User: A phenylalanine near the end of a helix sits in the middle of this site on the PqqA binding protein from Acetobacteraceae. How does my antibody Fv meet it?

Target: MTEAPHVVAEGTVLSFARGHRLQHDRVRDVWIVQAPEKAFVVEGAAPHILRLLDGKRSVGEIIQQLAIEFSAPREVIAKDVLALLSELTEKNVLHT

Starting Fv: VH: QITLKESGPTLVKPTQTLTLTCTFSGFSLSTIGVWVSWIRQPPGKALEWLASINSFFGNIYNPSLKSRLTVTKDTSKNQVVLTMTNMDPVDTATYYCARQSGRYLGYWGQGTLVTVSS VL: DIQMTQSPSSLSTSVGDRVTITCRASQDISNYLAWYQQKPGKAPKLLIYDATSLYSGVASRFSGSGSGTDFTFTISSLQPEDVATYFCQQGYDGVLTFGQGTKLEIK

Advisor: All structures and effects described here come from computation, not measurement. HC and LC mark the binder's heavy and light chains, each numbered sequentially, and residues without a chain label belong to the target.

Your phenylalanine is F70, surrounded by HC I32, HC F56 and HC F57. Nearby, HC W35 rests on A72, HC I60 lies against P73 and V76, and the backbone of HC G58 hydrogen-bonds to D80. The best design so far serves as the baseline for each new one.

User: Where does HC W35Y with HC G58S stand relative to the start?

Advisor: Ahead in predicted binding, so it becomes the baseline. The tyrosine gives up the tryptophan's packing on A72 and only grazes the S71 to P73 loop. HC S58 keeps the backbone bond to D80 and adds one from its side chain. A hydroxyl suits a carboxylate, which may explain the gain, though neither change is tested alone.

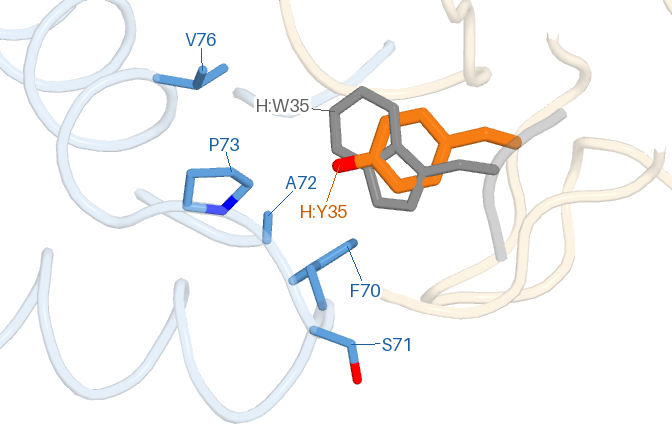
HC W35Y beside target F70, S71, A72 and P73, with the old side chain gray, the new one orange and target residues blue. The close-ups each come from a single predicted structure, whose polar contacts are dashed; only those that persist from model to model count as bonds in the text.

User: Do HC I32L, HC F56Y, HC F57Y and HC G102D compromise binding?

Advisor: Yes, severely in the prediction, and the baseline stays. No reliable pose emerges, so the new contacts are unknown. The old side chains at HC 32, 56 and 57 all press on F70, while HC G102 skims S71. Added hydroxyls may be hard to bury around F70, but any of the changes could be responsible.

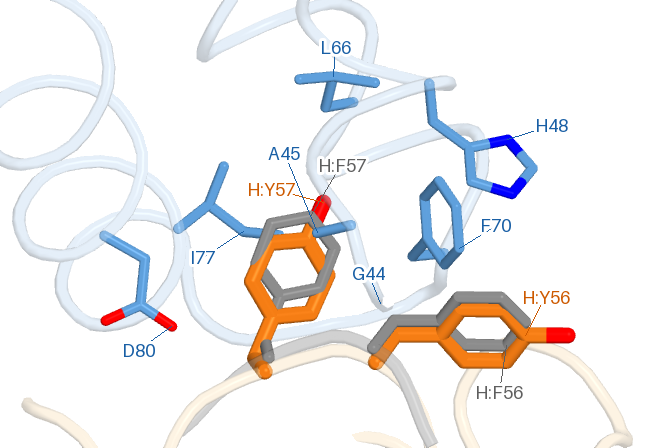
HC F57Y and HC F56Y with target A45, H48, F70, I77 and D80.

User: Is HC S101D with HC G102N something I'd regret ordering?

Advisor: No, predicted binding improves, and both carry forward. HC N102 hydrogen-bonds to S71, which the glycine hardly reached, while HC 101 has no stable contact before or after. Elsewhere, HC Y35 gains a bond to the F70 backbone, HC I32 reaches H48 and HC F57 reaches I49. HC F56 loses a backbone bond to A45, and HC I60 leaves V76. The new polar links around F70 and S71 plausibly outweigh those losses.

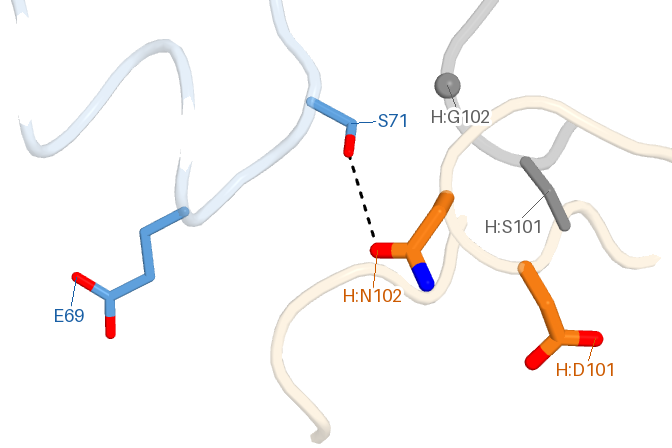
HC G102N and HC S101D with target E69 and S71.

User: Describe how the design with HC F57Y and LC D93S binds compared with the baseline.

Advisor: It is predicted to bind far more weakly and is dropped. HC F57 sits among A45, I49, L66, F70, I77 and D80, and the tyrosine loses I49 and L66. The pose shifts, parting HC I32 from H48 and E69 and breaking the HC Y35 bond. LC 93 stays marginal either way, so the likelier cause is a hydroxyl that a largely nonpolar pocket cannot accommodate.

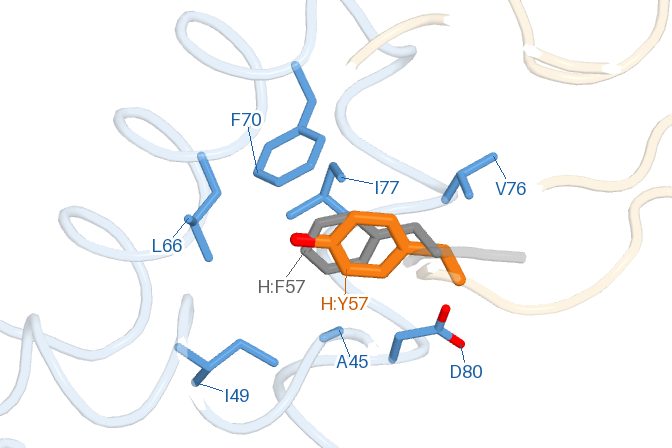
HC F57Y among target A45, I49, L66, F70, I77 and D80.

User: How would you characterise the impact of HC Y35W and LC S30N on the bound state?

Advisor: The modelled complex is destabilised, so neither is kept. Tryptophan lacks the hydroxyl that bonds to the F70 backbone and leans on V76 instead. The binder moves, taking HC F57 off I49 and HC I60 off P73. LC 30 makes no lasting contact in either form, which points toward the tryptophan.

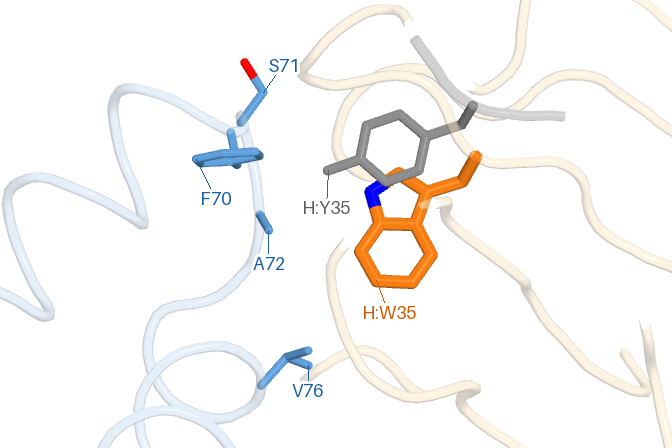
HC Y35W with target F70, S71, A72 and V76.

User: Where do HC I32N and HC R103Q leave us against the baseline?

Advisor: About level in predicted binding, and the baseline holds. The isoleucine covers H48, E69 and F70, whereas the asparagine just brushes H48. HC Q103 stays against S71, as the arginine does, and adds a hydrogen bond, while HC F56 regains its backbone bond to A45. Either the gains offset the loss or the isoleucine contributes little.

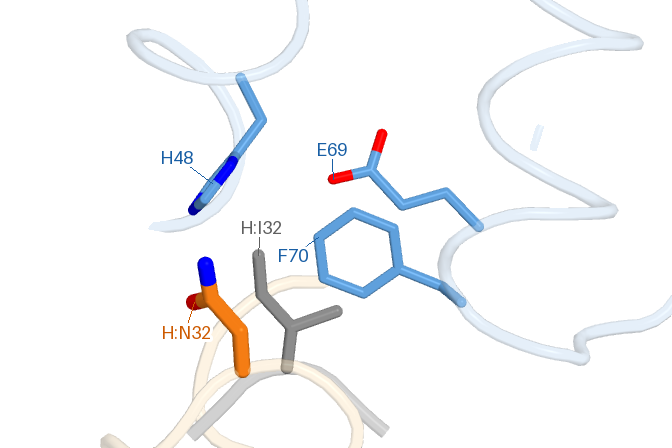
HC I32N with target H48, E69 and F70.

User: Does HC F56L with HC S58A compromise binding?

Advisor: Yes, predicted binding falls steeply, and both are discarded. The baseline has an aromatic ring against H48 and F70 and a serine hydroxyl bonded to D80. This design removes both groups and cannot be placed with confidence, so I can't tell which matters more.

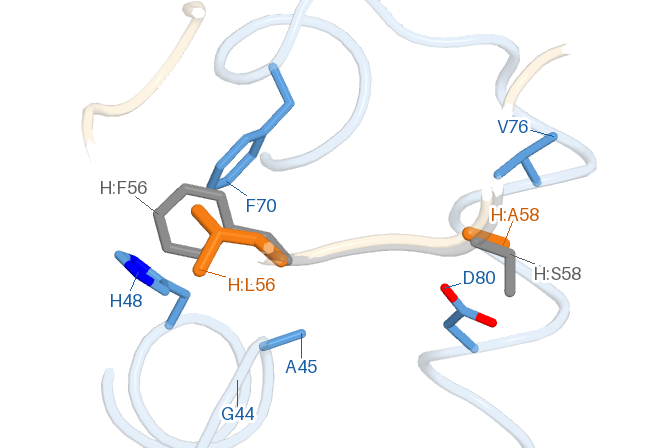
HC F56L and HC S58A with target A45, H48, F70 and D80.

User: Would I regret ordering HC I32P with HC Y35A?

Advisor: Probably, since binding is expected to be much worse. The baseline stays. Proline keeps F70 but loses H48 and E69, and alanine cannot reach the F70 backbone as tyrosine does. The pose shifts, and contacts with I49 and P73 go too. Losing the tyrosine is a plausible cause, though proline could also distort its loop.

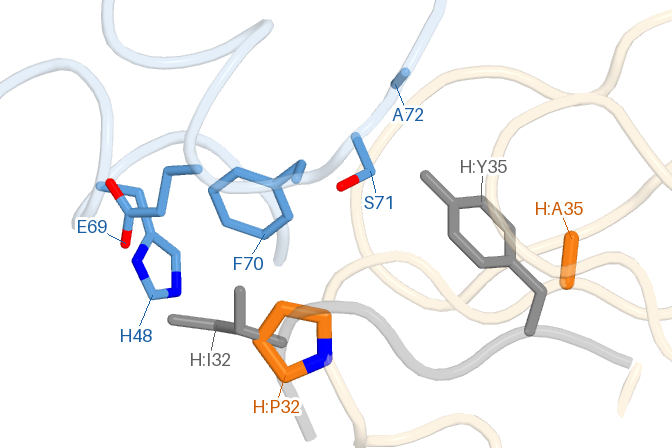
HC I32P and HC Y35A with target H48, E69, F70 and S71.

User: Describe how binding compares with HC Y35H and HC F56M in place.

Advisor: It is computed to be far weaker, so neither carries forward. Histidine preserves the bond to the F70 backbone. Methionine still meets H48 and F70, adding G44 and a backbone bond to A45. These contacts don't explain the drop, although a flexible chain may be a poor substitute for a flat, rigid ring.

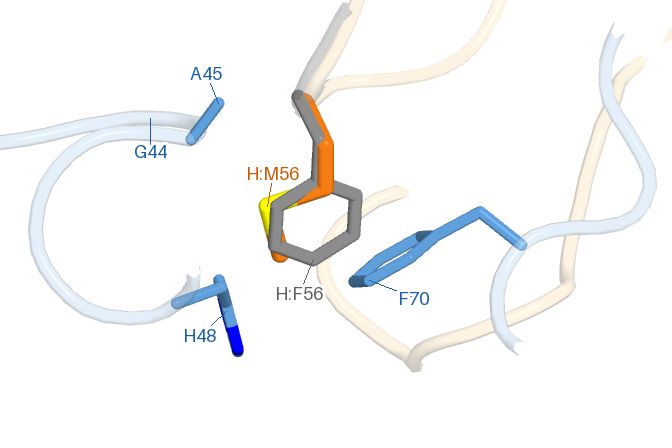
HC F56M with target G44, A45, H48 and F70.

User: What do HC S58G and LC G94L do to the bound state?

Advisor: They strongly destabilise it in the prediction and are set aside. There is no trustworthy pose to inspect. Glycine removes the hydroxyl that bonds to D80, while leucine adds bulk where LC G94 lightly meets S71 and P73. The starting design also has HC G58, so crowding by the leucine is a reasonable but unproven suspect.

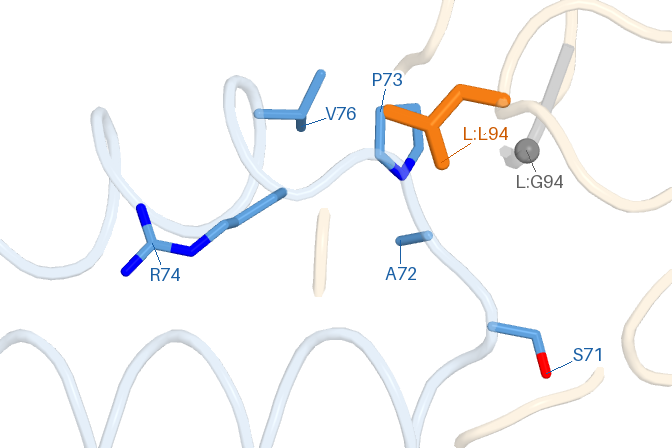
LC G94L, laid onto the earlier design's pose, with target S71, A72, P73 and R74.

User: Where does LC D93Q with LC V95L stand?

Advisor: Ahead in predicted binding, making it the new baseline. LC Q93 only grazes A72 and P73, like the aspartate. LC L95, however, settles against P73, where the valine has no steady contact. A longer nonpolar side chain covering the proline ring is the likelier explanation, though removing a charge may also help.

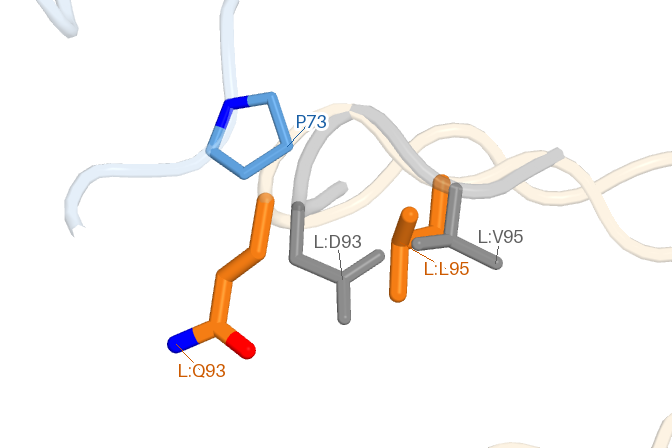
LC D93Q and LC V95L with target P73.

User: Do HC I32V, HC S55G, HC N102K and HC R103H compromise binding?

Advisor: No, the prediction roughly matches the baseline, which is retained. Valine keeps F70 but loses H48 and E69, and HC 55 remains at the fringe of G44. HC 102 loses its hydrogen bond to S71 and HC 103 its packing there. These contacts appear to be dispensable in this combination.

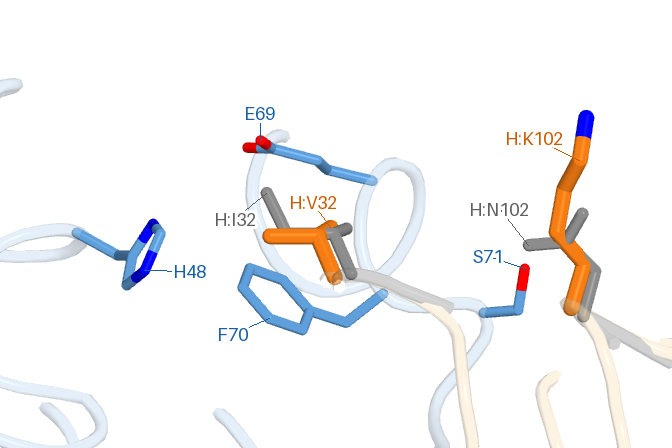
HC I32V and HC N102K with target H48, E69, F70 and S71.

User: Is HC I60Y with HC R103N an order I'd regret?

Advisor: Probably, as modelled binding gets worse. Neither is kept. The isoleucine spans A72 and P73, but tyrosine holds only P73, and the short asparagine scarcely reaches S71, where arginine packs. Other replacements at HC 103 appear in level designs, so the bulky ring may be the poorer fit.

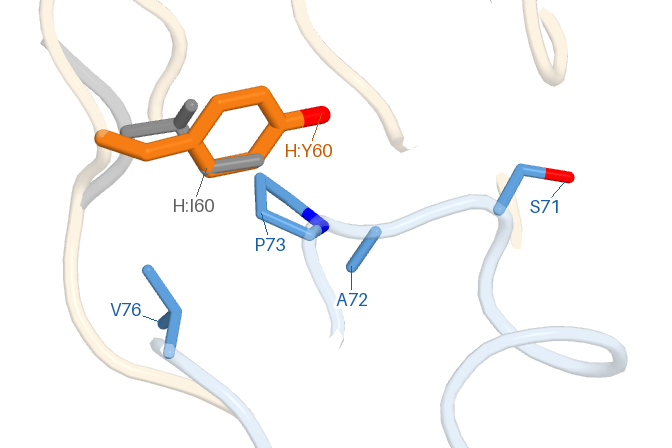
HC I60Y with target S71, A72, P73 and V76.

User: Describe how HC I32L with HC Y35N binds compared with the baseline.

Advisor: More weakly, by prediction, so the baseline stands. Leucine retains F70 without H48 or E69. Asparagine loses the tyrosine's bond to the F70 backbone, and the HC N102 bond to S71 also disappears. The level design with HC I32V has similar losses at HC 32 and 102, suggesting that the missing tyrosine matters most.

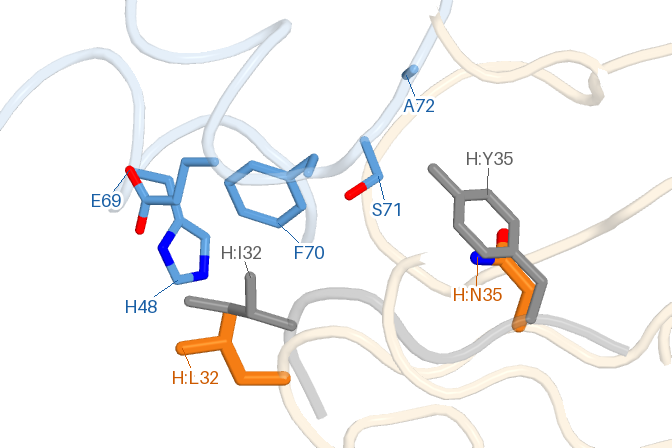
HC I32L and HC Y35N with target H48, E69, F70 and S71.

User: How would you characterise the bound state with HC S58A, HC N59D, HC I60V and LC Q93D?

Advisor: It is predicted to be destabilised, and none is adopted. Alanine keeps only the backbone bond to D80, and valine keeps P73 but loses A72. HC D59 loses a faint touch on V76, and LC D93 one on A72. The missing hydroxyl could matter, as could extra negative charge near an acidic site, but the effects can't be separated.

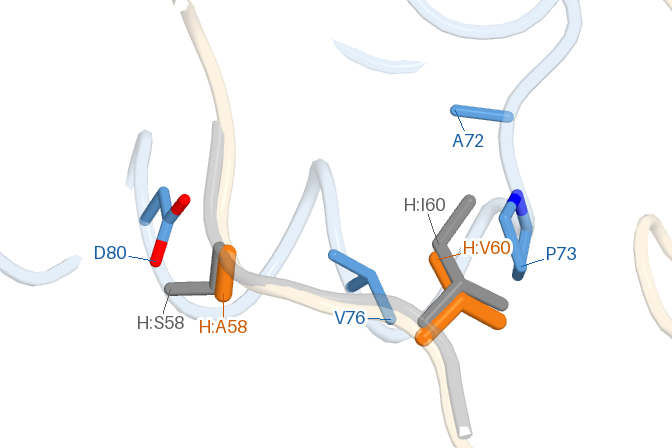
HC S58A and HC I60V with target A72, P73, V76 and D80.

User: Where does HC I60V with HC Q100R stand?

Advisor: About level in computed binding, so the baseline is unchanged. Valine again holds P73 and gives up A72. Arginine hydrogen-bonds to the S71 backbone, where glutamine has no stable contact. The two effects may cancel, or both may be small.

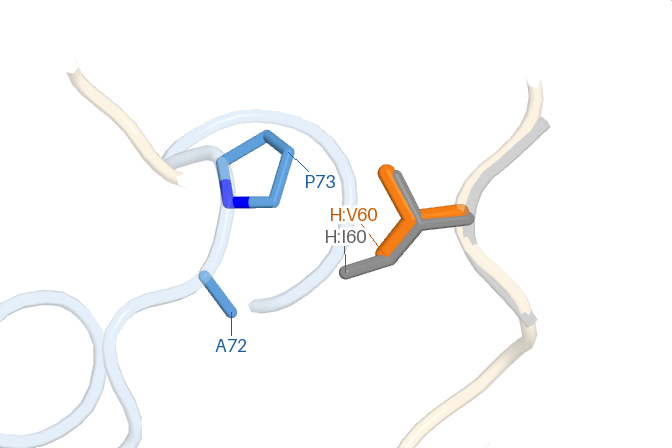
HC I60V with target A72 and P73.

User: Do HC S30N, HC N59P, HC Q100R and LC Y55F compromise binding?

Advisor: No, they are a predicted improvement and all carry forward. HC R100 again gains the S71 backbone bond, while HC N102 loses its bond to S71. HC 30 and LC 55 have no steady contact before or after, and HC 59 still only skims V76. The arginine may help with HC I60 intact, or proline may stiffen the loop bearing HC F56 and HC F57. The contacts don't settle it.

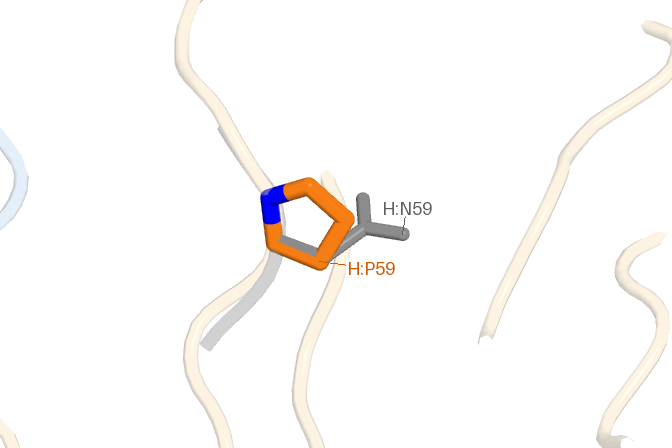
HC N59P, with no target residue close enough to be drawn.

User: Which design is best overall?

Advisor: That one, with predicted binding far better than the start. It carries HC S30N, W35Y, G58S, N59P, Q100R, S101D and G102N, plus LC Y55F, D93Q and V95L.

Final Fv: VH: QITLKESGPTLVKPTQTLTLTCTFSGFSLNTIGVYVSWIRQPPGKALEWLASINSFFSPIYNPSLKSRLTVTKDTSKNQVVLTMTNMDPVDTATYYCARRDNRYLGYWGQGTLVTVSS VL: DIQMTQSPSSLSTSVGDRVTITCRASQDISNYLAWYQQKPGKAPKLLIYDATSLFSGVASRFSGSGSGTDFTFTISSLQPEDVATYFCQQGYQGLLTFGQGTKLEIK

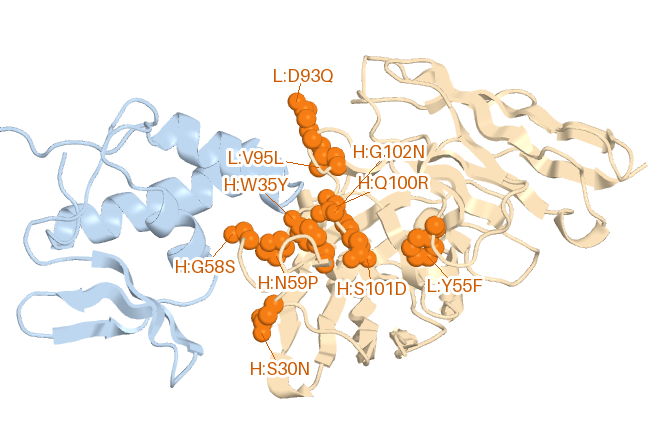
The whole final complex, with the target pale blue, the binder pale orange and side chains that differ from the start as orange spheres.

User: What does this target want from a binder?

Advisor: The predictions favor a nonpolar core around F70, with phenylalanine at HC 56 against H48 and another at HC 57 among A45, I49 and I77. Around it they favor hydrogen-bond donors: tyrosine at HC 35 for the F70 backbone, serine at HC 58 for D80, and possibly arginine at HC 100 for the S71 backbone. P73 appears to suit aliphatic cover from HC I60 and LC L95, while HC 32, 102 and 103 tolerate some variety.

Because changes always come in groups, the cautions are inferences too. Avoid adding hydroxyls to the core phenylalanines, trading HC F56 for a nonaromatic side chain, replacing HC Y35, removing the HC S58 hydroxyl, or adding bulk at HC 60 or LC 94.